Substitutions in a minibinder against an anti-sigma factor antagonist

The target is an anti-sigma factor antagonist from Streptomycetaceae.

Target sequence: MNLDDLPPDDVDHTSFSARPCVVRTALEADLGGVVSVHGDMDMTAAPAFRQAVDRLVDEGARSLRIDLSGVPFIDSSGLGSLVYGYRRLRDRDGNIVVCGVGPQPARVLRITHLDRILSVEPAGVLRNR

Starting minibinder sequence: SEYEKKIKEWFFDQMELLREHGLSPREYLESFLKYLEQIKDKNEFIKLQIEVAKKLLEEFEKQ

The predicted pose of the binder on its target:
């Protein structure tokens, strides 16, 4: 289906995402990278997320904490982004931890079995302050 | 479509990771398809993900 064939106009990019995504990064003194995502983790978020991971790894991150506390929804593209981060760190003998996981992303990770591969902190665990 | 190809790539990447860890790609697709179908307010991208997941599951049935 071509996007140009969609019904008129008022639903253009929001037809694919209800919440625009913002990705923030931090590199802590212990070389732990933090990626914080706000909004839907979908195809619109994937380039920014992958760039954030690449930057942190290039800056020397030996581990990543992926904070999903601002993410109400994740789809196949968002899962692919997490897998990308996992592989980037695994290739460097590092690890990734996913935290702040709300109800929908937790359900998706569980039903897709990615919670058996990724280290996921249980819902309700407070992030490092 | 361009989006359909990207969705296939994402599913395939996830399925390969599952295989590497001894987990079932078929169970992944079945579970994720069931999840996607339960979403009430499906946008066109979600609908396309459903179509792709069904197509990939048909390929497993041919094996």
């Amino acid at each position: 289906m071509n996007l140009d064939d969609l019904p008129p106009d008022d639903v253009d990019h929001t037809s694919f995402s209800a919440r625009p995504c913002v990705v923030r990064t931090a590199l802590e003194a212990d070389l732990g990278g933090v990626v914080s995502v706000h909004g839907d983790m979908d195809m619109t978020a994937a380039p920014a997320f992958r760039q954030a991971v690449d930057r942190l790894v290039d800056e020397g991150a030996r581990s990543l904490r992926i904070d999903l506390s601002g993410v109400p929804f994740i789809d196949s593209s968002g899962l692919g982004s997490l897998v990308y981060g996992y592989r980037r760190l695994r290739d460097r003998d590092g690890n990734i931890v996913v935290c702040g996981v709300g109800p929908q992303p937790a359900r998706v990770l569980r039903i897709t079995h990615l919670d058996r591969i990724l280290s996921v902190e249980p819902a309700g665990v407070l992030r490092n302050r | 479509s361009e989006y359909e190809k990207k969705i296939k790539e994402w599913f395939f990447d996830q399925m390969e990771l599952l295989r590497e860890h001894g987990l079932s790609p078929r169970e992944y697709l079945e579970s994720f398809l069931k999840y996607l179908e339960q979403i009430k307010d499906k946008n066109e991208f979600i609908k396309l993900q459903i179509e792709v997941a069904k197509k990939l599951l048909e390929e497993f049935e041919k094996q």

All structures and binding effects described here are computed predictions, and none has been measured.

The first mutant puts methionine in place of Gln14, in the binder's first helix. From what the model says, this likely enhances binding. Glutamine hydrogen-bonds to the backbone of target Ser76 and rests against Leu79, whereas methionine gives up that bond and lies against target Leu79, Val83 and Leu114. A flexible, nonpolar side chain seems to suit this hydrophobic patch, and the mutant becomes the parent sequence.

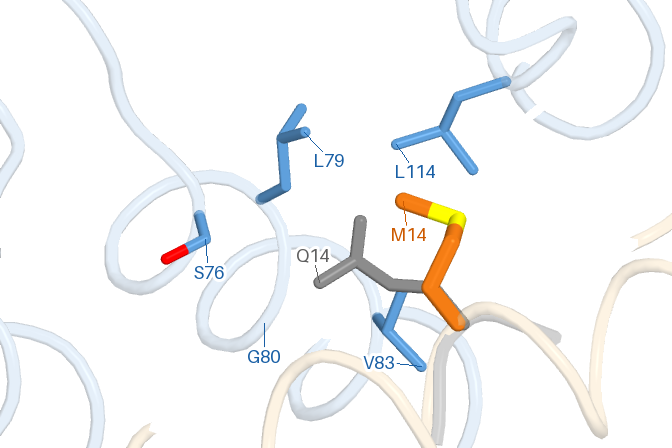
Methionine (orange) in place of binder Gln14 (gray), with target Ser76, Leu79, Val83 and Leu114 in blue. Dashes in these pictures mark polar contacts in a single prediction; the text counts only contacts that most of the models share.

Serine in place of Leu18, in the first helix, together with tryptophan in place of Ser31, in the second, gives a large predicted loss of affinity. In the parent sequence, Leu18 grazes target Thr112, His113 and Ile117, while Ser31 sits against target Ile111. The mutant cannot be placed reliably on the target, so its contacts are unknown. Neither substitution is kept.

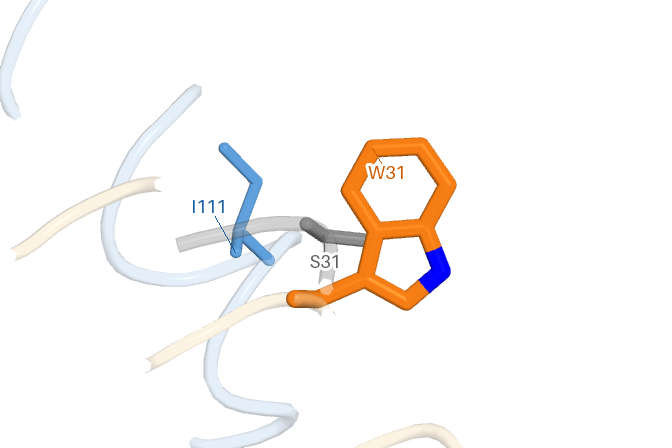
Tryptophan in place of binder Ser31, with target Ile111.

Given tryptophan in place of Ser31 alone, the mutant is expected to fall short of the parent sequence in binding. Like serine, the ring rests on target Ile111, so its bulk finds no new partner, and it is dropped. The milder loss suggests that serine at position 18 adds to the harm in the preceding pair.

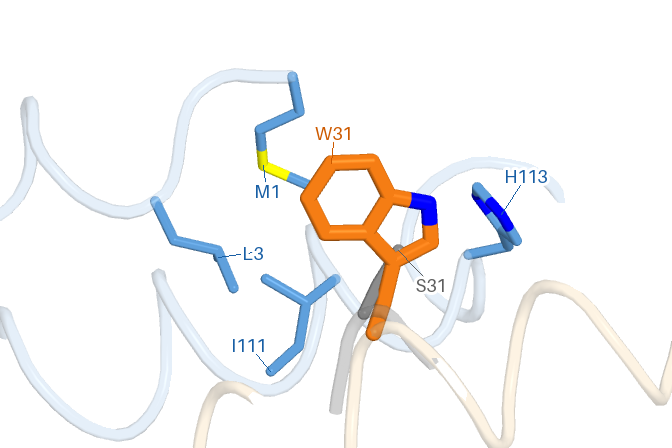
Tryptophan in place of binder Ser31, with target Met1, Leu3, Ile111 and His113.

With lysine in place of Tyr3, in the first helix, and serine in place of Asn43, in a loop, the binder is predicted to track the parent sequence closely. Tyrosine lies against target Pro7 and Pro8, while lysine only brushes target Met43, which also loses its contact with binder Trp10. Neither loop residue holds a contact with the target. The lost contacts appear to matter little, and the parent sequence stays.

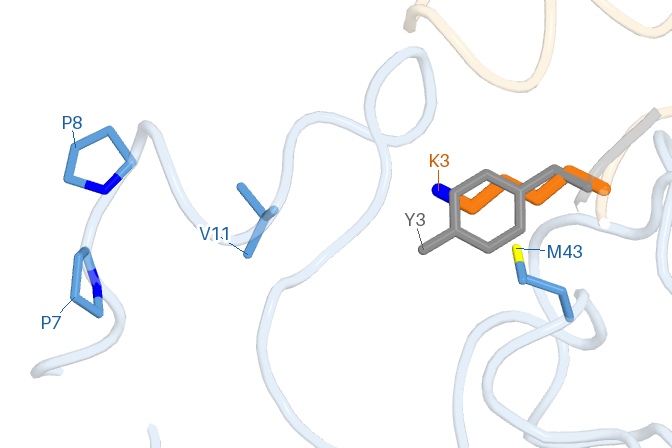
Lysine in place of binder Tyr3, with target Pro7, Pro8, Val11 and Met43.

Isoleucine in place of Lys6, in the first helix, likely has no effect on binding, according to the model. Neither side chain touches the target consistently, which may be why removing the charge makes so little difference. The substitution is not carried forward.

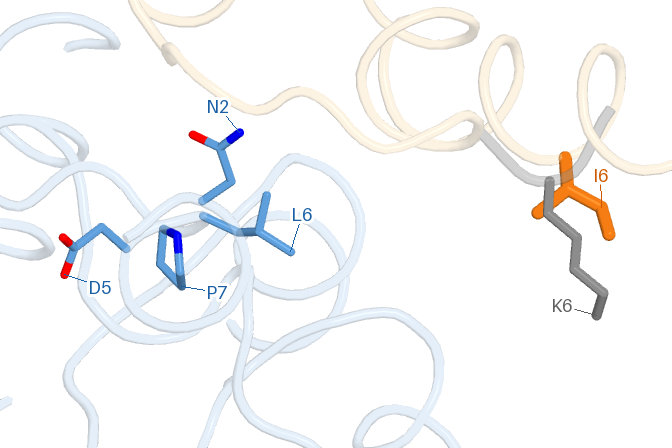
Isoleucine in place of binder Lys6, with target Asn2, Asp5, Leu6 and Pro7.

Leucine in place of Lys6, combined with alanine in place of Tyr35 in the second helix, brings a steep fall in predicted affinity. Tyr35 hydrogen-bonds to target Gln104 and covers target Val108 and Ile111, work that a methyl group could hardly do. The mutant yields no dependable model of the complex and is discarded. Since Lys6 has no lasting contact here, the missing ring is the likelier cause, though it is not tested alone.

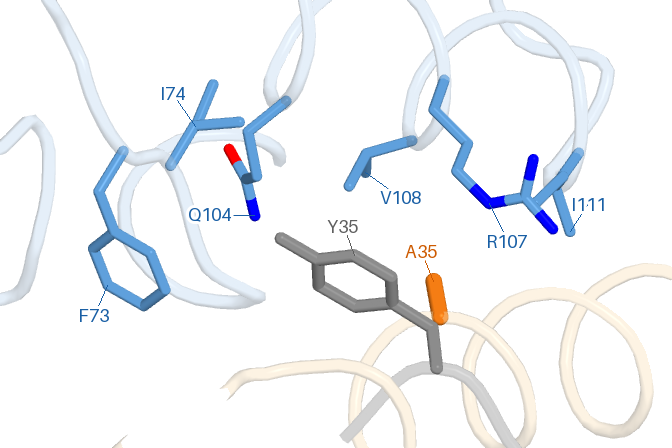
Alanine in place of binder Tyr35, with target Gln104, Arg107, Val108 and Ile111.

Given alanine in place of Trp10, in the first helix, and serine in place of Phe45, in the third, the mutant is expected to bind far better than the parent sequence. Both rings lean on target Met43, and the tryptophan also meets target Ser77. Afterward, Ala10 only skims target Ser76 and Ser77, and Ser45 skims target Asp75. These lighter contacts do not explain the gain, although removing bulk may let the helices settle against this polar stretch. Neither substitution can be credited separately, and both enter the parent sequence.

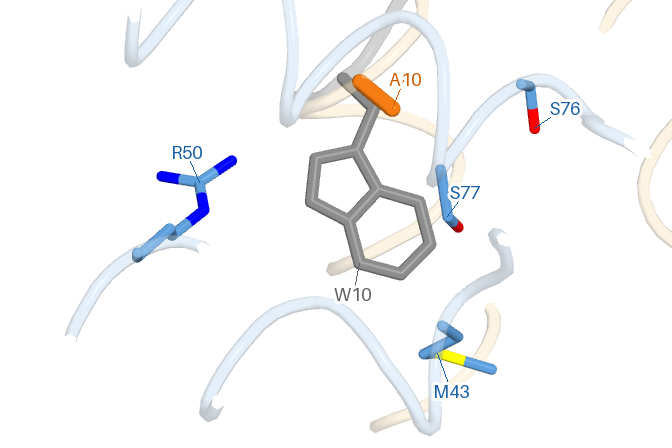
Alanine in place of binder Trp10, with target Met43, Arg50, Ser76 and Ser77.

With valine in place of Leu18, the binder is predicted to underperform the parent sequence by a wide margin. Leucine's light touch on target Thr112, His113 and Ile117 shrinks to Ile117 alone, although binder Phe32 picks up target Val108. Valine is shorter, branches near the backbone and is less suited to a helix, any of which might unsettle this region. Leucine stays.

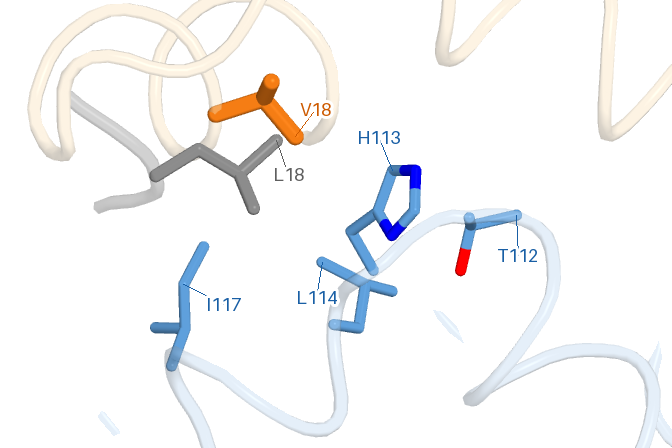
Valine in place of binder Leu18, with target Thr112, His113, Leu114 and Ile117.

The model indicates that arginine in place of Phe11, in the first helix, likely diminishes binding greatly. Arginine keeps phenylalanine's contact with target Ser76 and adds a hydrogen bond to it, while binder Gln38 loses its bond to target Arg107. The new bond probably cannot repay the cost of putting a charge where a nonpolar ring fits, and Phe11 is retained.

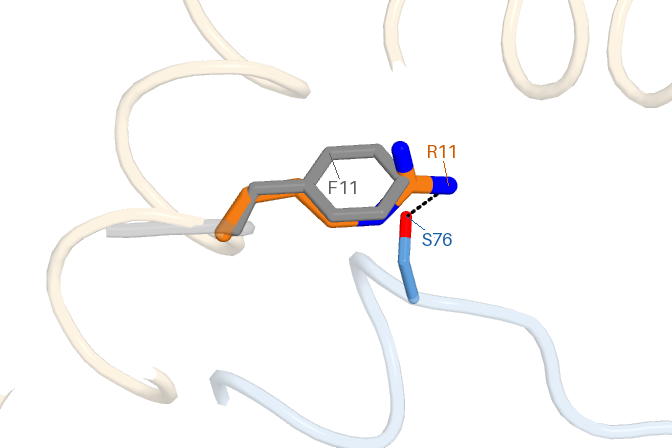
Arginine in place of binder Phe11, with target Ser76.

Isoleucine in place of Ser31 gives a predicted loss of affinity. Either residue contacts target Ile111, but binder Met14 parts from target Leu79, binder Leu23 parts from target Ile117, and binder Gln38 no longer bonds to target Arg107. Taken with the tryptophan result, this suggests that extra bulk here disturbs how the binder sits. Serine remains.

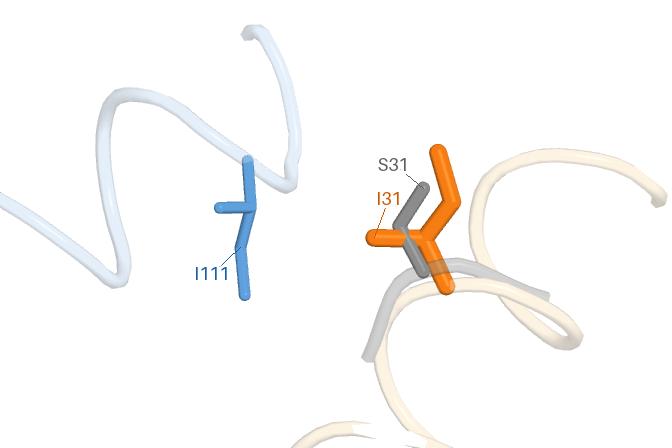
Isoleucine in place of binder Ser31, with target Ile111.

Given methionine in place of Leu18, binding is expected to fall far short of the parent sequence. Methionine presses on target Ile117, which leucine only grazes. Elsewhere, binder Tyr3 gains target His13 and binder Phe32 gains target Val108, while binder Tyr35 slips off target Arg107. The added contacts may reflect a shifted fit more than a better one, and the mutant is set aside.

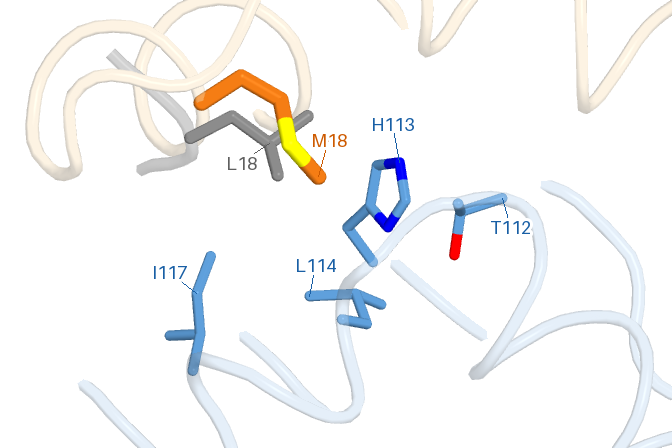
Methionine in place of binder Leu18, with target Thr112, His113, Leu114 and Ile117.

With isoleucine in place of Lys6 and tryptophan in place of Tyr35, the binder is predicted to underperform the parent sequence. Position 6 now touches target Met43 with either side chain. Tryptophan keeps target Val108 and Ile111 and, along with binder Ile39, reaches target Phe73, but it forfeits tyrosine's hydrogen bond to target Gln104 and its contact with Arg107. Because isoleucine alone is neutral in an earlier parent, the ring exchange is the more plausible cause. Both are dropped.

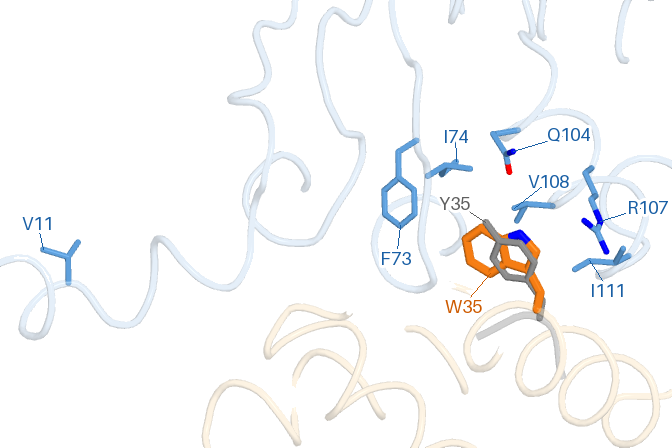
Tryptophan in place of binder Tyr35, with target Phe73, Gln104, Arg107, Val108 and Ile111.

From what the model says, methionine in place of Tyr3 plus alanine in place of Asp13, both in the first helix, likely enhances binding. Methionine takes over tyrosine's contact with target Met43. Aspartate lies at the fringe of target Arg50, Val83 and Arg87, and alanine stays just within reach of Val83 and Arg87. Binder Glu20 loses its salt bridge to target Arg90. The contacts offer no clear reason for the gain, though both new residues favor helices. The pair joins the parent sequence.

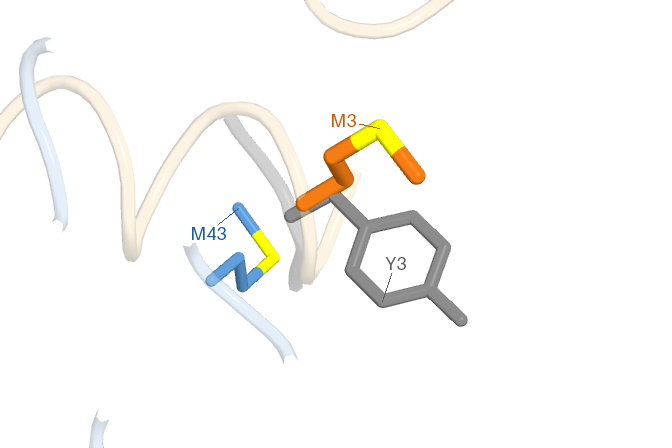
Methionine in place of binder Tyr3, with target Met43.

Glutamine in place of Met14, with serine in place of binder Asn43, produces a large predicted loss of affinity. Glutamine keeps target Leu79 and Leu114 and hydrogen-bonds to the side chain and backbone of Thr112, but lets go of Val83. Binder Leu17 gains target Arg87, and binder Glu20 regains target Arg90. The loop position still makes no stable contact, so the likely cost is a polar amide in the hydrophobic patch, in agreement with the first mutant. Neither substitution is kept.

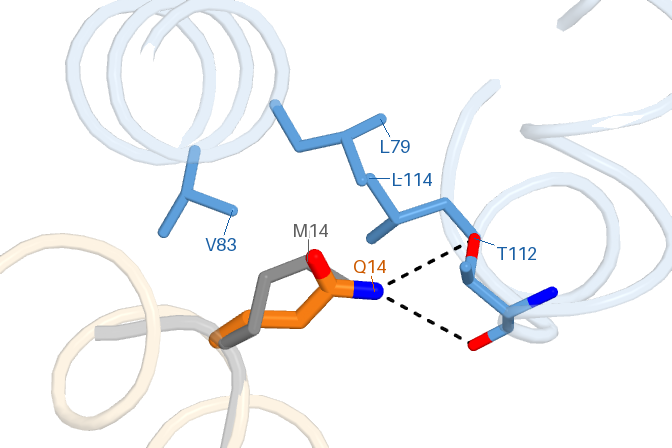
Glutamine in place of binder Met14, with target Leu79, Val83, Thr112 and Leu114.

Given tyrosine in place of Phe11 and isoleucine in place of Met14, the mutant is expected to bind less well than the parent sequence. Tyrosine rests on target Ser76 as phenylalanine does, and isoleucine keeps target Leu79 and Leu114 but trades Val83 for Gly80. Binder Leu17 and Leu18 gain packing against target Arg87 and His113, respectively, while binder Phe32 and Gln49 lose theirs against target Thr112 and Ser76. Either the added hydroxyl or isoleucine's shorter reach could be responsible, and the parent sequence stands.

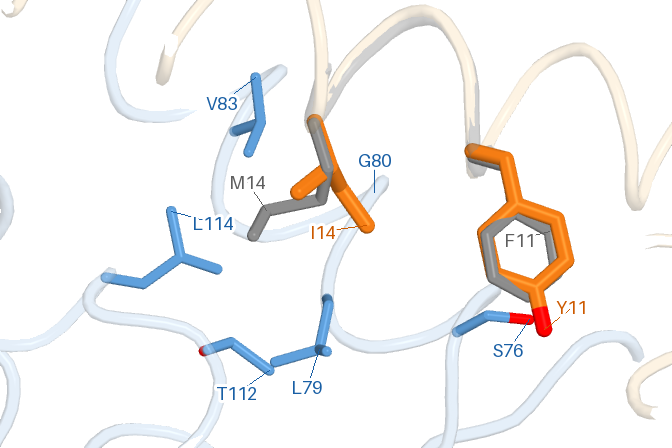
Isoleucine in place of binder Met14 and tyrosine in place of Phe11, with target Ser76, Leu79, Gly80, Val83 and Leu114.

With phenylalanine in place of Leu18, the binder is predicted to trail far behind the parent sequence. The ring lies against target Thr112, Leu114 and Ile117, a fuller contact than leucine makes. Binder Glu20 recovers its salt bridge to target Arg90, but binder Gln49 stops packing against target Ser76. The ring may wedge the surfaces out of register, and it is not adopted.

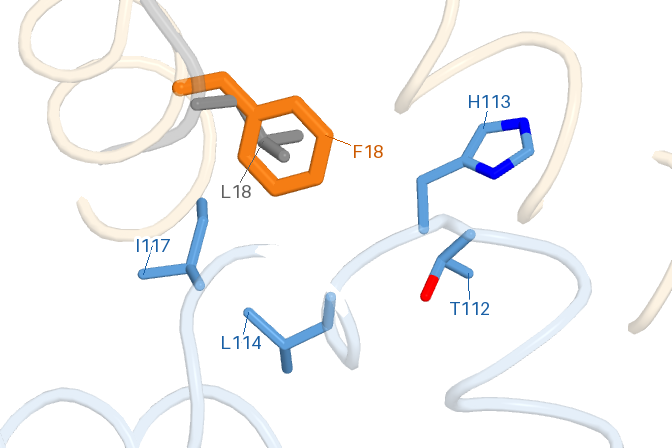
Phenylalanine in place of binder Leu18, with target Thr112, His113, Leu114 and Ile117.

According to the model, leucine in place of Phe11 likely diminishes binding sharply. Leucine still meets target Ser76, but binder Gln49 again loses its packing there. Since neither arginine nor leucine serves at this position, the shape of the ring seems to matter beyond its nonpolar character. Phenylalanine stays.

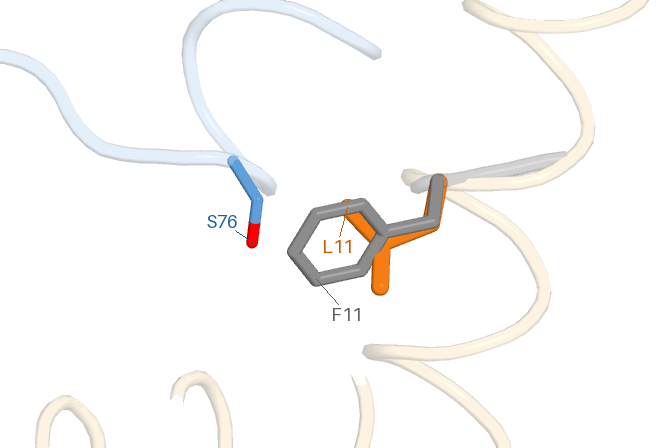
Leucine in place of binder Phe11, with target Ser76.

Glutamate in place of Ala13 leads to a predicted loss of affinity. Alanine only brushes target Val83 and Arg87, whereas glutamate forms a salt bridge with target Arg50. That contact does not explain the loss, though a charge pair can cost more in lost hydration than it returns. Alanine is retained.

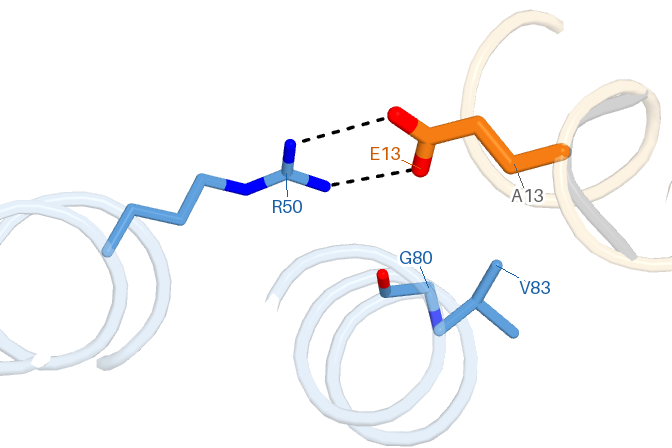
Glutamate in place of binder Ala13, with target Arg50, Gly80 and Val83.

The best design overall carries methionine in place of Tyr3 and Gln14, alanine in place of Trp10 and Asp13, and serine in place of Phe45. It is predicted to bind far better than the starting design, and its interface is modelled with confidence.

Final sequence: SEMEKKIKEAFFAMMELLREHGLSPREYLESFLKYLEQIKDKNESIKLQIEVAKKLLEEFEKQ

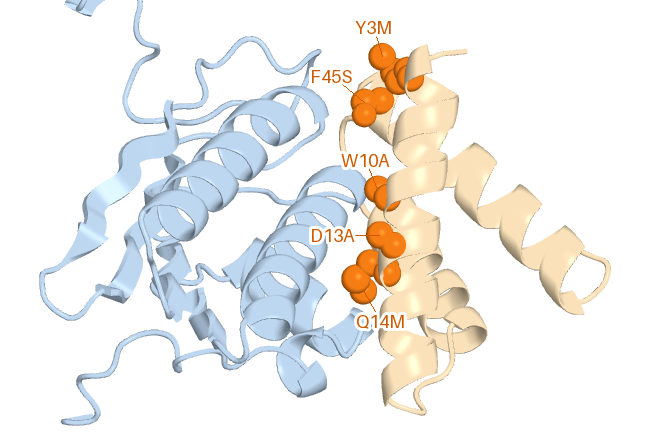
The final complex, with the target in pale blue, the binder in pale orange and the side chains that differ from the start as orange spheres.

Along the binder's first helix, the predictions favor nonpolar side chains that fit the target's hydrophobic patch. Methionine at position 14, against target Leu79, Val83 and Leu114, is the only gain traced to a single substitution. Binder Leu17, His21 and the loop residue Leu23 extend the cover to target Ile117, with His21 hydrogen-bonded to target Tyr86 and Glu20 paired with target Arg87. Binder Met3, Lys6 and Ile7 gather on target Met43. Position 18 favors leucine despite its light contact, as valine, methionine and phenylalanine each cost much predicted affinity.

Around target Asp75 and Ser76, the predictions favor phenylalanine at binder position 11 and small residues at 10 and 45, the latter tested only as a pair. Binder Phe32 packs against this stretch and Gln49 hydrogen-bonds to it, though neither is varied. Alanine is preferred to glutamate at position 13. In the second helix, position 31 favors a small serine beside target Ile111, and position 35 favors tyrosine, which covers target Val108 and Ile111 while bonding to Gln104. Nearby, binder Gln38 bonds to target Arg107, and binder Ile39 and Ile46 meet target Phe73.

The predictions argue against bulk at binder position 31, a polar amide at 14, and replacing Phe11, Leu18 or Tyr35. They also discourage adding a hydrogen bond or salt bridge for its own sake, since the mutants that gain one at position 11, 13 or 14 are all expected to bind less well.